# Side-chain changes in a minibinder against a Pseudomonas DUF2845 protein

The starting design is a 70-residue minibinder that lays two helices across its target, a DUF2845 domain-containing protein from Pseudomonas. None of these binders was made or tested; all structures and binding effects are predictions.

Target sequence: MKKVLAKTVLMLGLTATAVVAHAATDTLRCGSQLISVGDRMFEVQQKCGQPVSQDIVGYKETVNHFRQVDQVQVQEWIYGPNSGMYQYLRFEGGRLVRIDSKRGR

Starting binder: QEEYRRIRQQFEQQTEFYEETQRALQAGNFKNEQQRRNYEQLARWQERLYEQVRRRYERALREERRRQQQ

Backbone model:
């Protein structure tokens, strides 16, 4: 009982931090608006405006349940700098799947 | 043959993106002028991508037809 309570409190503290970190990496604020993983390209453009870079960087192959290799377009958009930070957005099949923040020079 | 199928699939996907953007512009459901301008920028970029991918598809189609004649 005491060991489980102590582990639970400590693990909840660690898991709460991990959950917060996961939610923080899944969103980006653009002025007063928020974009999230799962948003479509036009939703992101509408909220965040024109990126400083956007391009097709490749195609990802996926396998459907019945047939074959399907392809989804992969795009990378870059926003910034804002306070020395750049935001790298990865779109797969027109949906935002990843946001990476990197410090610029 | 496999390369042709990949390129055709890429063209079909880009066509879908282009058409979706055009439908959104035609619907005109923008909350303000900045939102409309942002959509217009995306639409122009999607049109450029569409033209690029269409040209790749047309070349691949010609090559595939030559291969079938050989």

The binder's first helix runs along the target strand carrying D70 to Q73 and reaches target R40, M41 and F42. The second covers the target helix around Q45 and Q46 and extends to target Q54, D55 and I56.

1. What does Q10→R do to the starting design? It ranks far lower. Binder Q10, in the first helix, rests against target Y59 and hydrogen-bonds to target Q71. Arginine is longer and positively charged, but this design has no reliable bound pose to show what goes amiss.

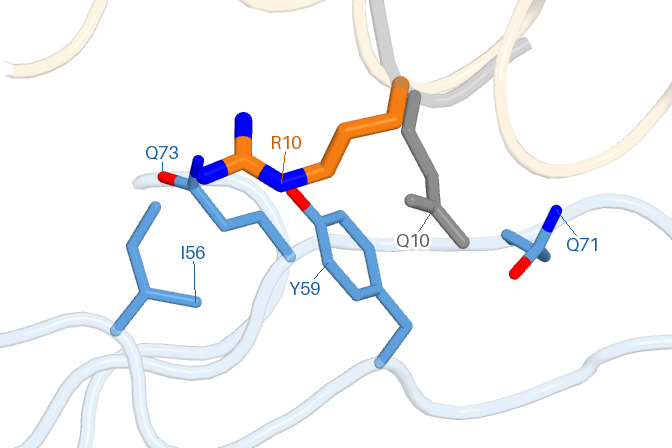
Q10→R overlaid on the earlier pose, with the old side chain gray, the new one orange and target I56, Y59, Q71 and Q73 blue. Here and below, any dashes link polar atoms that lie close in one sampled model; the discussion ignores those that don't recur across predictions.

2. How does Q13→S/F17→Q fare? Predicted affinity falls sharply, and the docking becomes uncertain. Binder Q13 hydrogen-bonds to the backbone of target Q71 and Q73, while F17 lies against target M41, Q73, G93 and G94. Serine may be too short to reach the strand, and glutamine may cover that patch less well than a flat ring.

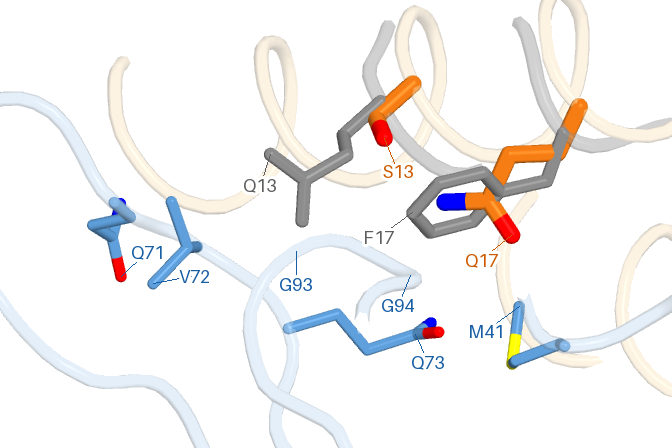
Q13→S/F17→Q overlaid on the earlier pose, near target M41, Q71 to Q73, G93 and G94.

3. What about Q14→L/N38→Q/W45→N? The design ranks far worse and cannot be placed with confidence. Binder Q14 hydrogen-bonds to target Q73, N38 bonds to the backbone of target Q46, and W45 covers target Q54, D55 and Q75. Losing a polar group, lengthening an amide or removing a broad ring could each be responsible.

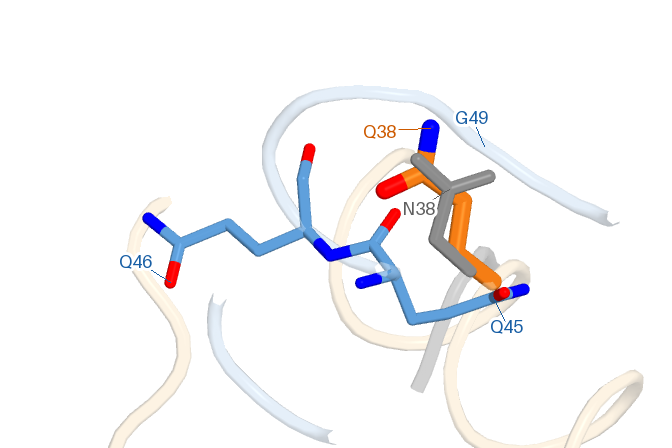
N38→Q beside target Q45, Q46 and G49.

4. Do the shorter side chains of Q9→T/Q41→N suit the target? This is expected to be a much weaker binder, with no dependable pose. Binder Q9 hydrogen-bonds to target D70 and Q71, whereas Q41 only grazes target Q45 and Q50. Lost reach at position 9 is a plausible cause, though neither change is tested alone.

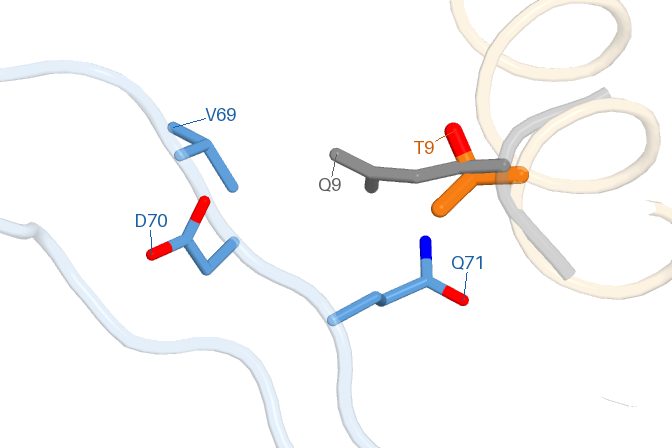
Q9→T beside target V69, D70 and Q71.

5. What happens with Q10→R/K31→D/V53→E? It ranks higher than the start and becomes the best design so far. Binder R10 keeps the contact with target Y59 and the hydrogen bond to Q71, and now also leans against Q71. Binder D31, in the loop, has no lasting target contact, and E53 just brushes target Y59. Elsewhere, binder Q9 gains a bond to the backbone of target V69, and L42 reaches target M41. Since arginine alone fared badly, one or both acidic changes seem to help it, perhaps by balancing its charge.

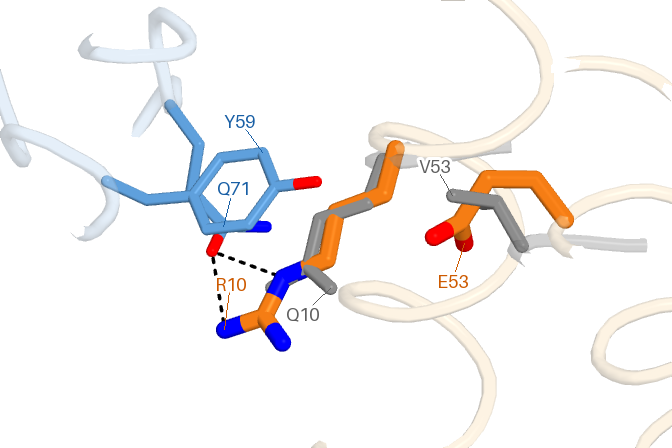
Q10→R/V53→E beside target Y59 and Q71.

6. With D31 and E53 in place, what does the reversal R10→Q do? Predicted affinity falls, so R10 stays. Glutamine still touches target Y59 and bonds to Q71, but the extra packing against Q71 goes, as does a bond from binder Q35 to target Q46. Which residue is preferred here evidently depends on the rest of the binder.

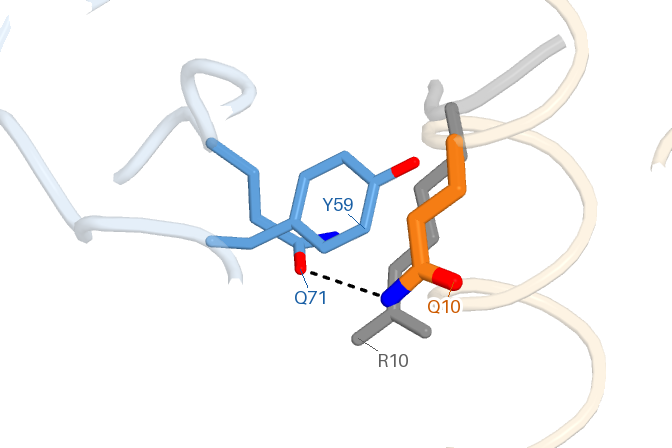
R10→Q beside target Y59 and Q71.

7. Where does R5→M/F17→Y land? It ranks far below the best design so far. Binder M5 gives up arginine's hydrogen bond to the backbone of target V69. Y17 keeps the ring's contacts and adds a bond to the backbone of target G94, but binder Q13 no longer nestles against target V72 and Q73. Either change might account for the drop, which the added bond does not prevent.

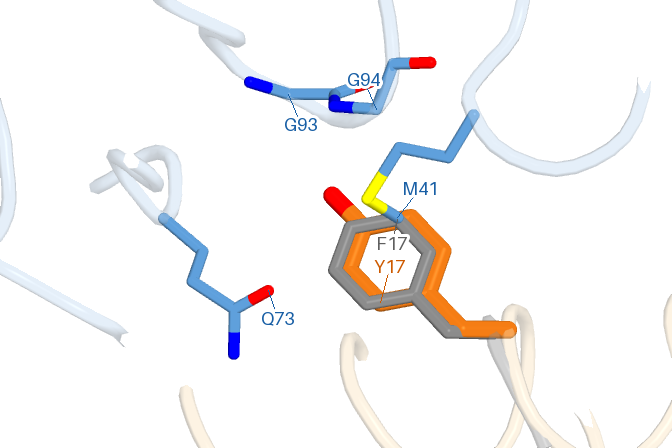
F17→Y beside target M41, Q73, G93 and G94.

8. What comes of R6→Q/Q14→G/N38→T? Predicted affinity falls steeply, and no clear binding mode emerges. Binder R6 contacts target Q71, Q14 bonds to target Q73, and N38 fits against target Q45, Q46 and G49. Besides altering these contacts, glycine and threonine may loosen the binder's helices.

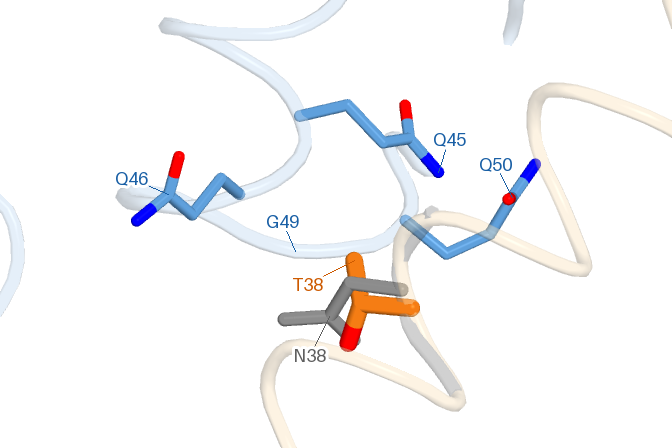
N38→T overlaid on the earlier pose, near target Q45, Q46, G49 and Q50.

9. How does R10→N/Q13→Y/F17→L compare? It ranks far worse, and its placement is unreliable. All three positions face the target from the first helix. Asparagine has less reach toward target Y59, tyrosine cannot copy glutamine's paired backbone bonds, and leucine offers no flat face to target G93 and G94. Any of these could contribute.

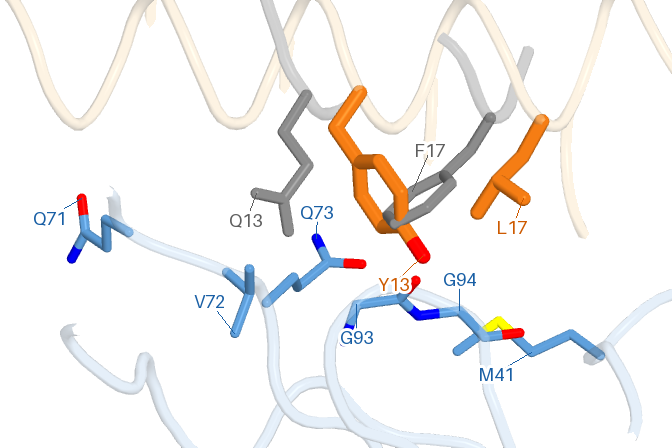
Q13→Y/F17→L beside target M41, Q71 to Q73, G93 and G94.

10. Does the single change Q13→N matter? The result is expected to be a far weaker binder, without a convincing pose. Asparagine keeps the amide but is one carbon shorter. Binder Q13 therefore probably needs its full length to bond to the backbone at both target Q71 and Q73 while lying across V72.

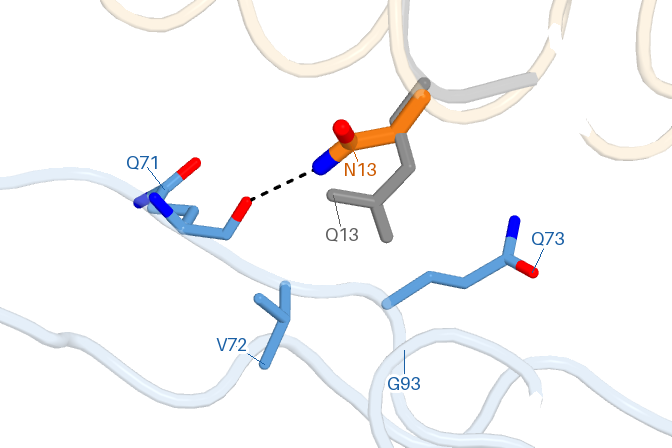
Q13→N beside target Q71, V72, Q73 and G93.

11. What is the effect of F17→Y/E20→V? The design ranks much lower. Binder Y17 again bonds to the backbone of target G94, but V20 loses glutamate's salt bridge to target R40 and its contact with target F42. The missing charge pair is a likely cost. Tyrosine may share the blame, since both designs containing it loosen binder Q13's packing against target Q73.

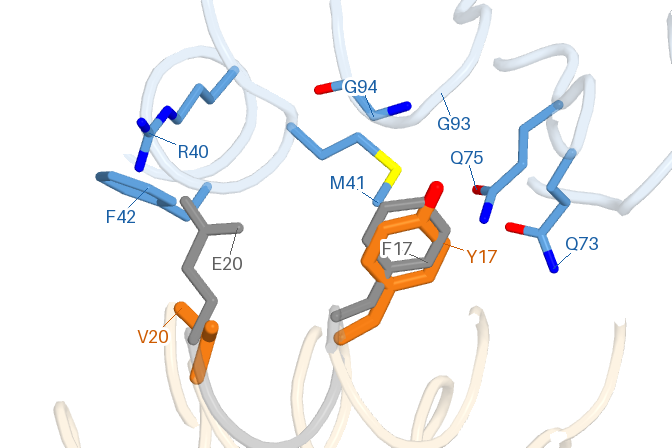
F17→Y/E20→V with target residues including R40, M41, F42 and G94.

12. And Q1→S/Q41→Y? Predicted affinity rises, and both changes carry forward. Binder position 1 makes no persistent target contact either way. In the second helix, binder Q41 rested against target Q50, whereas Y41 only skims target Q45 and Q50. The contacts do not explain this gain.

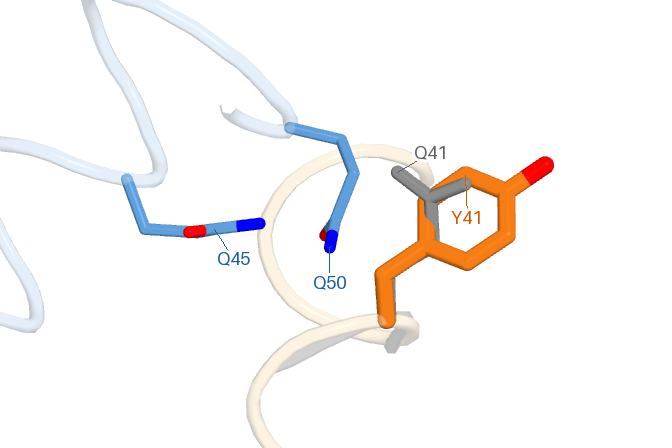
Q41→Y beside target Q45 and Q50.

13. What follows from Q9→S/Q13→I? This design ranks far worse than the best so far, with its position on the target unresolved. Serine may fall short of target D70, the partner of binder Q9. Isoleucine has no polar group to replace binder Q13's bonds to the target backbone.

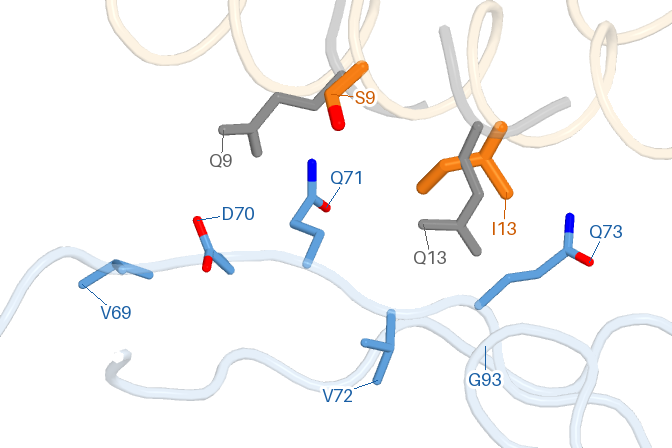
Q9→S/Q13→I beside target V69 to Q73 and G93.

14. How does Q9→D/E20→L/Y41→H turn out? A much weaker binder is expected, and its docking is doubtful. Binder D9 would put a negative charge near target D70, and L20 cannot form a salt bridge with target R40. Both look costlier than replacing the lightly engaged binder Y41, though the effects are not separated.

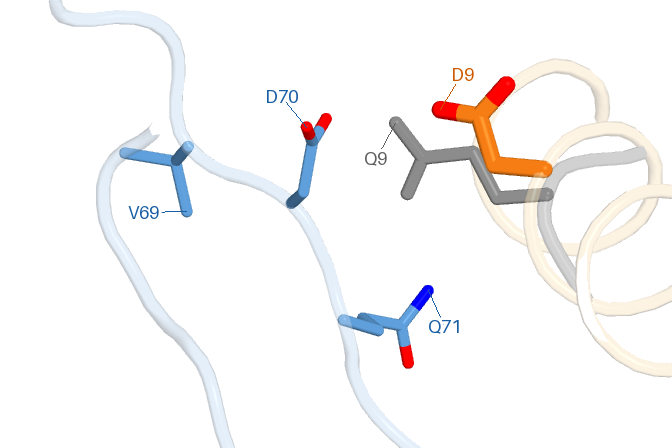
Q9→D overlaid on the earlier pose, near target V69, D70 and Q71.

15. What does Y39→V do in the second helix? It ranks better, giving a new best design so far. Binder Y39 touched target F42 and Q46, and valine keeps only Q46. However, the binder's Q35 and the backbone of its N29 gain hydrogen bonds to target Q46, and binder E20 gains packing against target R40. The smaller side chain may let its neighbours settle closer.

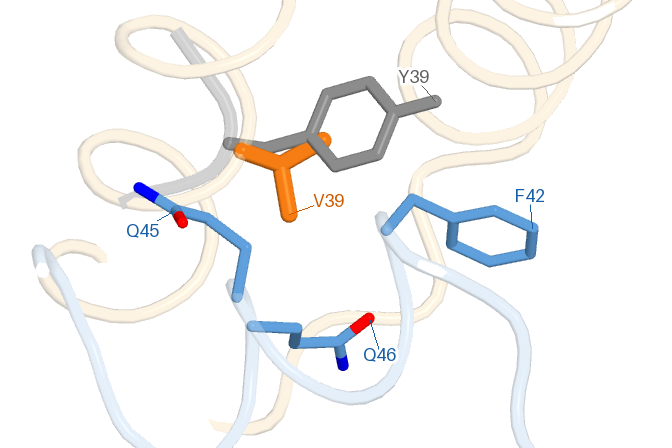
Y39→V beside target F42, Q45 and Q46.

16. Where does E20→Q/N38→K leave the design? Predicted affinity falls a long way, and no trustworthy pose remains. Glutamine removes the charge that pairs binder E20 with target R40. Lysine probably cannot match the close fit of binder N38's short amide against the backbone of target Q46.

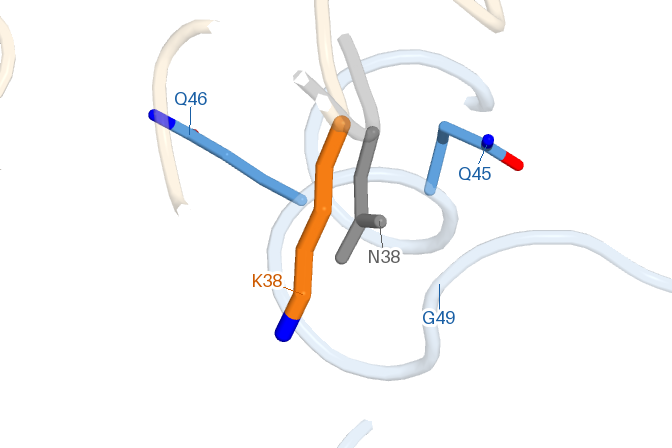
N38→K beside target Q45, Q46 and G49.

17. How does F17→R/Q35→H/W45→L perform? It ranks far lower, with an uncertain bound arrangement. Arginine brings charge to the patch by target M41, histidine may miss binder Q35's bond to target Q46, and leucine offers less surface to target Q54, D55 and Q75. Their individual costs are unknown.

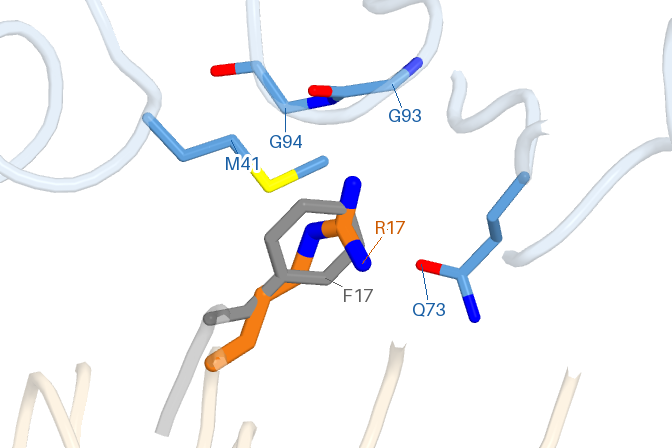
F17→R beside target M41, Q73, G93 and G94.

The best design overall is design 15, which carries Q1→S/Q10→R/K31→D/Y39→V/Q41→Y/V53→E. It ranks far better than the start, and its interface is predicted with confidence.

Final binder: SEEYRRIRQRFEQQTEFYEETQRALQAGNFDNEQQRRNVEYLARWQERLYEQERRRYERALREERRRQQQ

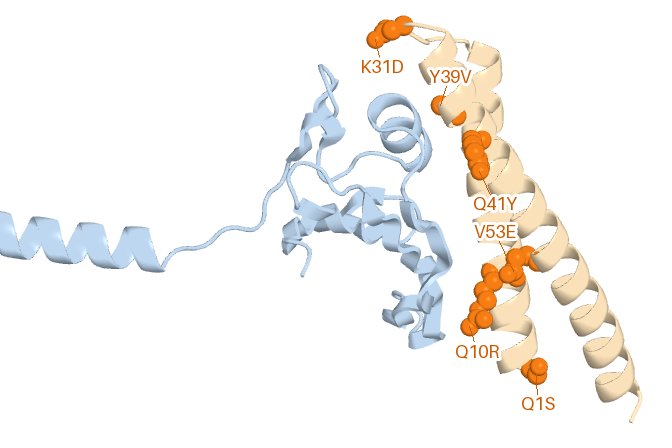
The final complex, with the target pale blue, the binder pale orange and side chains that differ from the start as orange spheres.

What does this target want from a binder? Along the first helix, the predictions favor long polar side chains that reach the target strand from V69 to Q73. The clearest case is binder Q13, supported by R5, Q9 and Q14. R10 is favored when D31 and E53 accompany it. Farther along, the best design keeps phenylalanine at 17 against target M41, G93 and G94, and glutamate at 20 opposite target R40.

On the second helix, the predictions favor small side chains near target Q46: asparagine at 38 and valine rather than tyrosine at 39. Binder L42, W45 and L49 supply nonpolar packing, although L42 and L49 are never varied.

Avoid shortening binder Q13, even by one carbon. Designs that shorten Q9, neutralize E20 or replace F17, N38 or W45 also rank far lower, though that evidence comes only from combined changes.